The target was glyoxylate/hydroxypyruvate reductase A from Alphaproteobacteria.

Target sequence: MTKDSQMRVALINQGPRLDFLDTRLQEVLPAAELVHWPDPGAMEAEIAVCWNPEHGTLARMRKLRLVHSIGAGVDNLMADPGLPDVPVCRIRDDDLAVAMAEYCHWSVLWFQRGFDRIVAQQAARRWDRFAQRPAADCRVGILGLGSIGQVVARRLADLGYPVSGWSRGAKSIPGITCLHGTQGLQAVLENADVLICLLPLTPSTRGLLDQARLSQLPRGAGLVLCSRGEHLVAPDLLALIAQGQLAGAVLDVFEQEPLPADHPLWAEPRVLVTPHMAALTKPRRIAEQIAENIRRLDARLPLLNLVDRTNGY

Starting binder: NEEFFEFLAEVLESYDDFTIDDFFDLMNRGYKYLKRKYGDKLSEDELNDLFKELFEEFLEDNGIDFSGQ

Backbone model:
Amino acid sequence: MTKDSQMRVALINQGPRLDFLDTRLQEVLPAAELVHWPDPGAMEAEIAVCWNPEHGTLARMRKLRLVHSIGAGVDNLMADPGLPDVPVCRIRDDDLAVAMAEYCHWSVLWFQRGFDRIVAQQAARRWDRFAQRPAADCRVGILGLGSIGQVVARRLADLGYPVSGWSRGAKSIPGITCLHGTQGLQAVLENADVLICLLPLTPSTRGLLDQARLSQLPRGAGLVLCSRGEHLVAPDLLALIAQGQLAGAVLDVFEQEPLPADHPLWAEPRVLVTPHMAALTKPRRIAEQIAENIRRLDARLPLLNLVDRTNGY
Amino acid sequence: NEEFFEFLAEVLESYDDFTIDDFFDLMNRGYKYLKRKYGDKLSEDELNDLFKELFEEFLEDNGIDFSGQ
Repeated sequence: MTKDSQMRVALINQGPRLDFLDTRLQEVLPAAELVHWPDPGAMEAEIAVCWNPEHGTLARMRKLRLVHSIGAGVDNLMADPGLPDVPVCRIRDDDLAVAMAEYCHWSVLWFQRGFDRIVAQQAARRWDRFAQRPAADCRVGILGLGSIGQVVARRLADLGYPVSGWSRGAKSIPGITCLHGTQGLQAVLENADVLICLLPLTPSTRGLLDQARLSQLPRGAGLVLCSRGEHLVAPDLLALIAQGQLAGAVLDVFEQEPLPADHPLWAEPRVLVTPHMAALTKPRRIAEQIAENIRRLDARLPLLNLVDRTNGY
Repeated sequence: NEEFFEFLAEVLESYDDFTIDDFFDLMNRGYKYLKRKYGDKLSEDELNDLFKELFEEFLEDNGIDFSGQ
């Protein structure tokens, strides 16, 4: 790889420095010298790791061998008339969506097949069979139909679940009932035997999963929360579980992480607590994909997520 | 810096999903806002430090976990 014992990687953004990548990128590229544009020496970098560089910046970097976006979209890069004639790679965000889809599918099975009940039976050393429910009889509601939510919805629908989803704006996904607005939210909630929350956290979604909304779920419904802890009003969830309105919840995120040892959610056996593990962290996944492409570049192997410069994506 | 947080909240609400690209868009929009307001008063290093402090506070206040745990 490097001849002078060190490959130079420039981190470039038209906005703030990309300081959040330093640790993760150095972990996967221990021999590399990381330099932040416009610091001295960035012009001599062999690799540009970037988000929205000012147009013309990359044209001045005469040693570039690779331009790597830290995101999935490359519109800004492709619009730069000075973009050098080197490979351009982007991030494949579907690894995060795949991991999330696996977590959500497992969580649906948890309620659908009664694994929550089985864990309790094993603790009590009971051998009690009960009726099993096929996917077609387990309606899944999804709050949030962004890129991740669409992958989750599609995979569950492909497995035979009736899937409905809610988003702020109208969407169309084959095989999925897509709803929006206040009436759409109510319709998704009323028909969800398992509700999955994948919404971004905003002032309008904070505390959305409260008594008023959770009580609209069918009796015996399960909740899966893998978006943000602040979406949930935890006392309201616990009350509805105690009343028998909800079967339980699978929670991966919390208002305070790590979840304090005295938090009441730990004490409710119908709540499964997982430690923010539904998907890999974005900085680590970004760094790993960049390092893999650098390795491939050096080995003269086909690059991953290579942008087709004639199509712009 | 209540105006800054209000600006970021408004931008955050404009996203349907909060994708990796949306995070970087939010980050850059916030930086541009601060640069317009303080760019003639602060050095680049000072501006980056101020942005980092305020942006991290916003992320914490809104429970946005980018680094993972």

All structures and binding effects described here were computed, and none were measured.

Round 1 made F18Q/D45L/F51E in the starting binder, the first reference. Loop residue F18 had rested against target P200, while in helix 3, D45 formed a salt bridge with target R17 and F51 lay against target P16. The predicted effect was strongly negative. No reliable binding mode emerged. Making two aromatic contacts polar while removing a charge pair may have cost too much, though the three effects could not be separated.

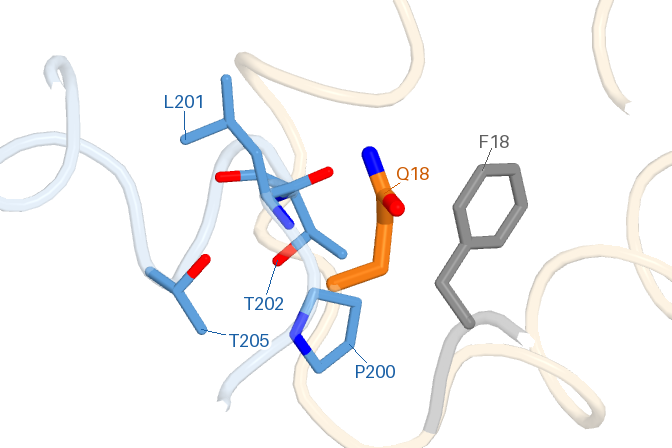
F18Q laid onto the reference pose near target P200, L201, T202 and T205, with the old side chain gray, the new one orange and target residues blue. Each close-up shows one of several predicted models, with close polar atoms joined by dashes; some don't hold up in repeat predictions, and the text doesn't count them.

Round 2 tried E13L/F24V/Y31N. In binder helix 1, E13 touched target T202 and hydrogen-bonded through its backbone to target R168. In helix 2, F24 sat among target F20, W51, I70 and I286, and Y31 covered target G15 and P16. This variant was predicted to bind far worse, and it could not be placed with confidence. Valine was probably too small for the hydrophobic pocket around F24, and asparagine may have been a poor substitute for the tyrosine ring.

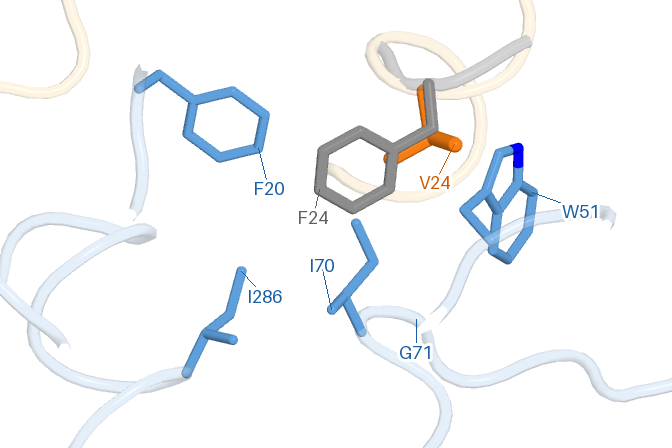
F24V laid onto the reference pose among target F20, W51, I70, G71 and I286.

Round 3 combined F18Y/F66W, at loop positions touching target P200 and target F20, K282 and P283, respectively. Computed binding was essentially unchanged. W66 kept the same partners, Y18 had no steady contact, and binder F24 also reached target G71. The P200 contact therefore looked dispensable, and the larger ring at 66 offered no evident advantage.

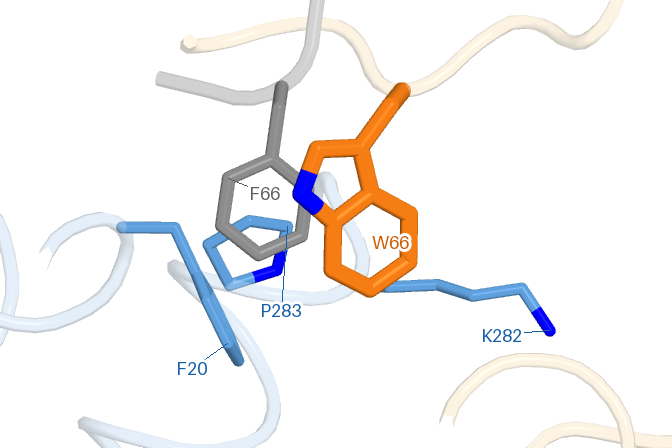
F66W beside target F20, K282 and P283.

In round 4 the mutations were N48Q/S67P. N48, in binder helix 3, lay against target R17 and hydrogen-bonded to its backbone, while S67, in the C-terminal tail, only grazed target T281 and P283. The result was a predicted gain, and this variant became the reference. Q48 kept the R17 interactions, added a hydrogen bond to the backbone of target G15 and packed against target P16. P67 brushed target F20 and I286, and binder F66 left target K282 and P283. Glutamine's extra reach plausibly suited the exposed backbone of this target loop, although proline may also have helped by stiffening the tail.

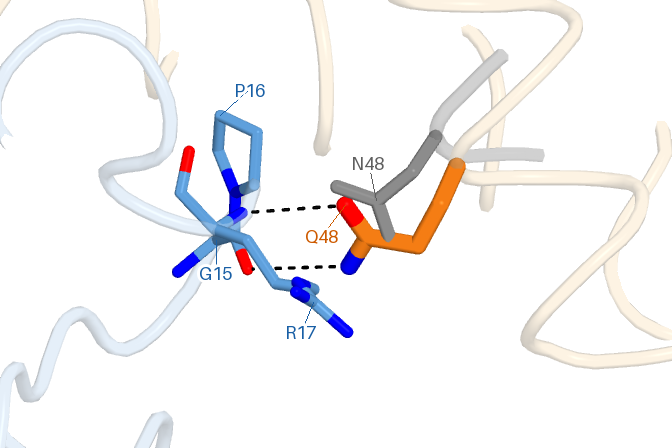
N48Q beside target G15, P16 and R17.

Round 5 tested I20Q/R36E/P67V. In binder helix 2, I20 packed against target I286 and R36 had no steady partner, while P67 lightly touched target F20 and I286. Computed binding went down. Q20 only skimmed its target neighbours, including I70, I91 and I286, E36 made no steady contact, and V67 grazed target F20 and P283. New salt bridges from binder E13 and D17 to target R168 and K171 came with the loss of D17's hydrogen bonds to target S147. A polar amide in largely hydrophobic surroundings was one possible cause, and a looser tail another.

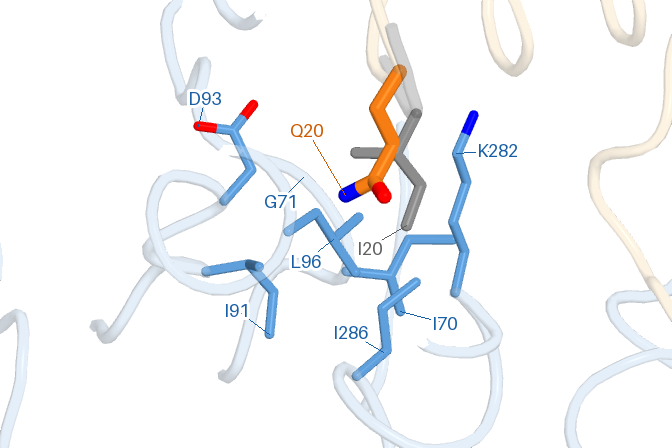
I20Q among target I70, G71, I91, D93, L96, K282 and I286.

Round 6 introduced N1F/K32F/F66N. Neither N1, at the binder's N-terminus, nor K32, in helix 2, had a steady target contact, whereas F66 leaned on target F20. These mutations were expected to enhance affinity and were carried into the new reference. F1 stayed off the target, F32 settled against target Q14 and G15, and N66 still touched target F20, which binder M27 now reached too. F32 may have helped by extending the aromatic cover that Y31 gave this loop, but it was not tested alone.

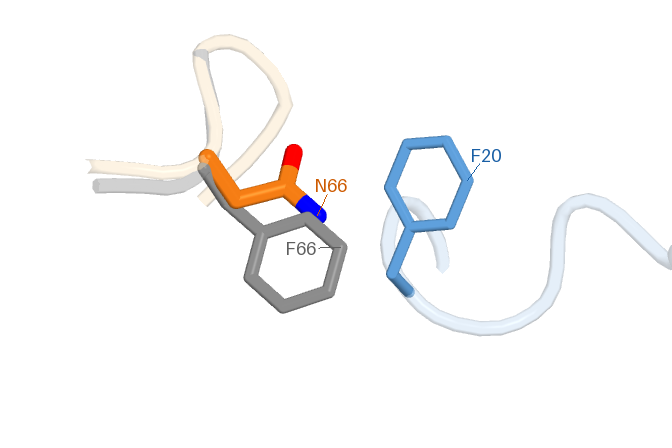
F66N beside target F20.

Round 7 made E13N/D21Y/P67W. Binder E13 had a salt bridge to target R168 and hydrogen bonds to target T202 and S204. D21, in helix 2, nestled against target W51, G71 and A72 and hydrogen-bonded to the backbone of target A72 and G73. P67 rested on target I286. A large predicted loss followed. N13 retained only a backbone hydrogen bond to target R168, and W67 shifted to target K282 and P283. Y21 kept a bond to target A72 but lost G73 and turned toward target D93. A small carboxylate is well suited to accepting bonds from successive backbone amides, an arrangement that tyrosine probably could not reproduce.

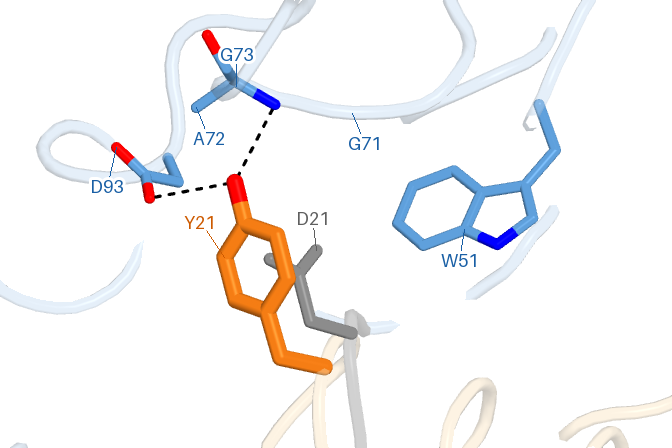
D21Y near target W51, G71, A72, G73 and D93.

The mutations in round 8 were F18M/M27W/Q48Y. Binder F18 had only glancing contact with target P200, M27 in helix 2 lay against target P16 and F20, and Q48 bonded to the backbone of target G15 and R17. Computed binding fell sharply. M18 had no steady partner, and W27 kept methionine's neighbours. Y48 retained the R17 bond and gained one to target D19 but lost G15, while binder N66 and Q69 slipped off target F20 and the D45 salt bridge disappeared. Two bulkier side chains around target P16 may have disturbed a close fit.

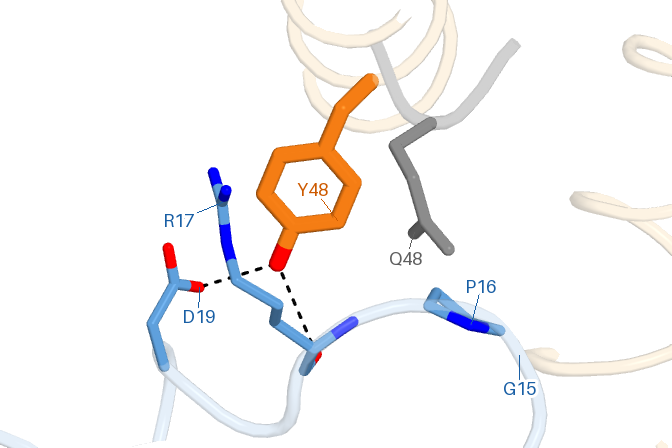
Q48Y near target G15, P16, R17 and D19.

Round 9 changed the binder's tail with N66E/P67A, where N66 touched target F20 and P67 touched target I286. The predicted effect was strongly negative. E66 only grazed target T281 and K282, A67 brushed target P283, and binder Q69 left target F20. Farther away, binder D16 lost its salt bridge to target K171. The tail seemed to have drifted from its hydrophobic footing, perhaps because a charge suited that surface poorly or because alanine lacked proline's rigidity.

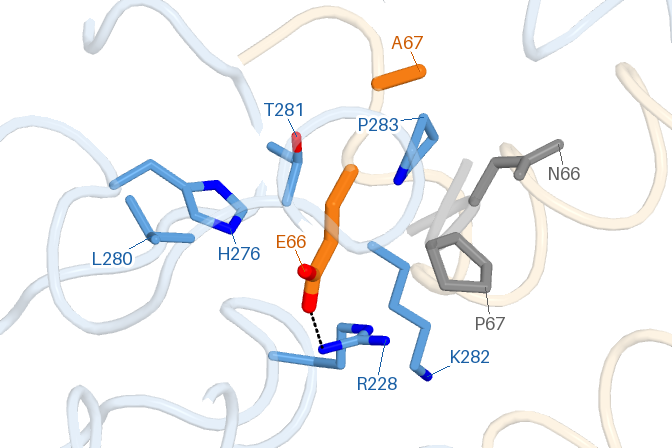
N66E/P67A, with the old binder laid onto the new pose, near target R228, H276, L280, T281, K282 and P283.

Round 10 paired Y31F/D45L, altering the binder's ring over target G15 and P16 and its salt bridge to target R17. The variant was predicted to bind about as well as the reference, which was retained. F31 covered the same residues, and L45 had no steady contact. Neither the hydroxyl nor this salt bridge appeared essential, which suggested that the loss in round 1 owed more to F18Q or F51E.

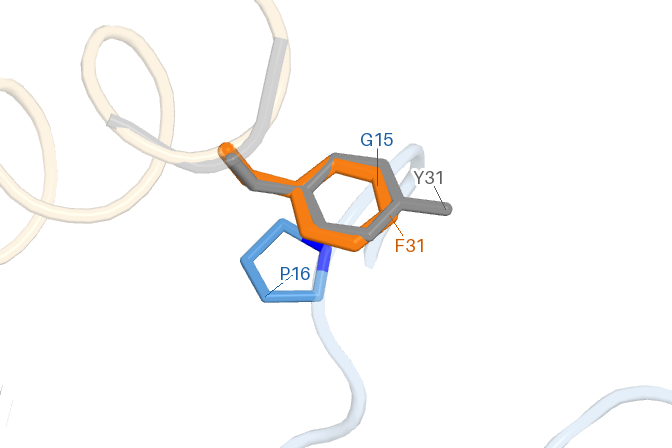
Y31F beside target G15 and P16.

Round 11 tried D21T/Y31F, replacing the binder aspartate that held the backbone of target A72 and G73 and the tyrosine over target G15 and P16. This pair was expected to reduce affinity. T21 lost the backbone bonds and merely brushed target D93, while F31 packed as tyrosine had. Binder N28 also lost its hydrogen bond to target N13, and binder F32 left target Q14. Since Y31F had been tolerated in round 10, D21T was the likely cause, with threonine unable to stand in for the carboxylate.

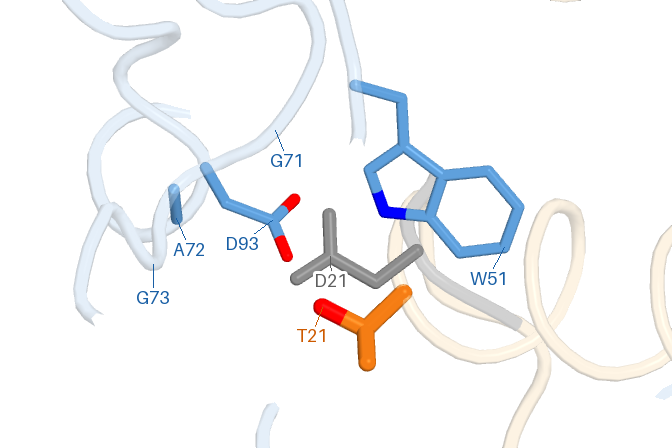
D21T near target W51, G71, A72, G73 and D93.

Round 12 brought L12K/K52A. L12, in binder helix 1, packed against target T202, and K52, in helix 3, had faint contact with target D19. Computed binding went up, making this the reference. Neither new residue touched the target steadily, and binder E13 lost hydrogen bonds to target R168, T202 and S204. The contacts did not explain the predicted gain, though they suggested that helix 1 was not a main anchor.

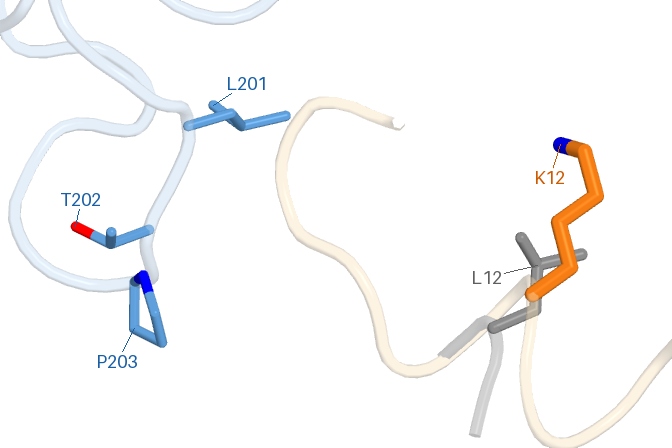
L12K near target L201, T202 and P203.

Round 13 made D21N/Y31E/F32Y, all in binder helix 2. D21 bonded to the backbone of target A72 and G73, Y31 lay over target G15 and P16, and F32 over target Q14 and G15. The predicted loss was large, and no dependable pose was found. Asparagine resembles aspartate in shape but lacks its charge, and glutamate replaced a flat ring with a flexible acid. Either might have undermined the interface, and the effect of F32Y could not be judged.

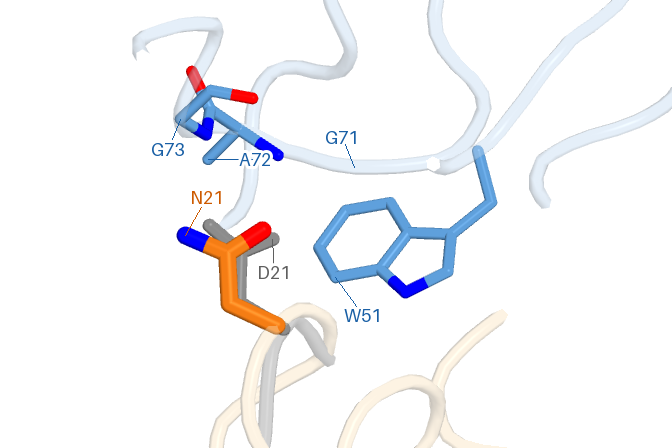
D21N laid onto the reference pose near target W51, G71, A72 and G73.

Round 14 tested N28S/Y31V. In binder helix 2, N28 hydrogen-bonded to target N13 and touched target P16, beside Y31 on target G15 and P16. The variant was predicted to bind much worse and had no trustworthy placement. Serine may have been too short to reach target N13, and valine too small to cover the glycine and proline.

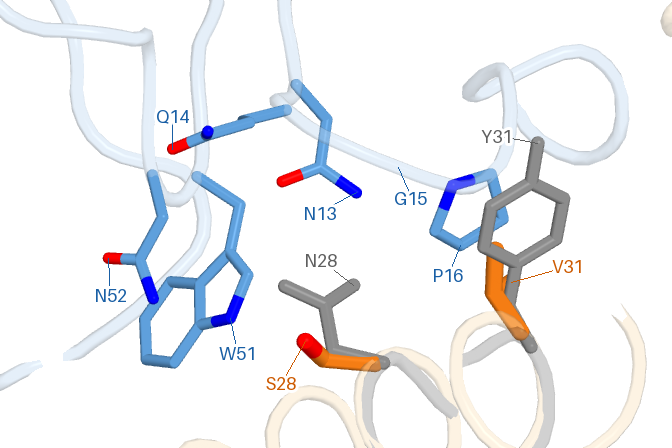
N28S/Y31V laid onto the reference pose near target N13, Q14, G15, P16, W51 and N52.

The best design came from round 12 and carried N1F/L12K/K32F/N48Q/K52A/F66N/S67P. It was predicted to bind far better than the start, with a confidently modelled interface.

Final binder: FEEFFEFLAEVKESYDDFTIDDFFDLMNRGYFYLKRKYGDKLSEDELQDLFAELFEEFLEDNGIDNPGQ

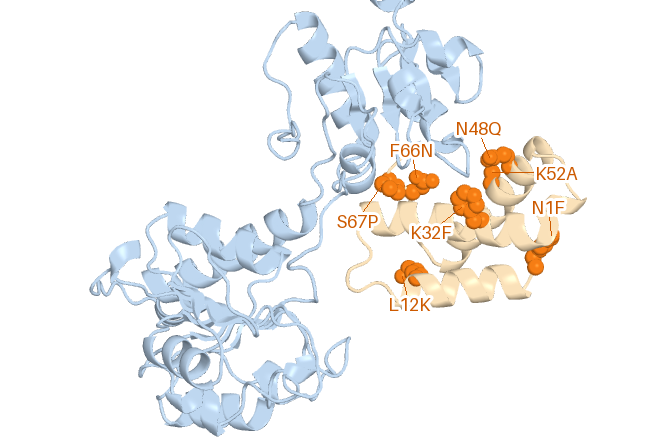
The final complex, with the target pale blue, the binder pale orange and side chains that differ from the start as orange spheres.

The predictions favored an interface built on binder helix 2. It offered aspartate at 21 for the backbone of target A72 and G73, phenylalanine at 24 for the pocket of target F20, W51, I70 and I286, and a hydrophobic residue at 20 alongside. Along the target loop from N13 to R17, the favored binder residues were methionine at 27, asparagine at 28, tyrosine or phenylalanine at 31, and phenylalanine at 32 and 51, with glutamine at 48 reaching the backbone. Binder D45 and D49 paired with target R17, although D45 appeared replaceable. In the tail, the favored design had an uncharged residue at 66 against target F20 and proline at 67, whose backbone hydrogen-bonded to that of target I286.

Most of these preferences were inferred from combined mutations, with the most consistent evidence at binder positions 21 and 31. The predictions disfavored every variant that replaced D21 or removed the ring at 31. More tentatively, they argued against shrinking 24 or 28, making 20 or 51 polar, adding bulk at 27 and 48, and giving up P67.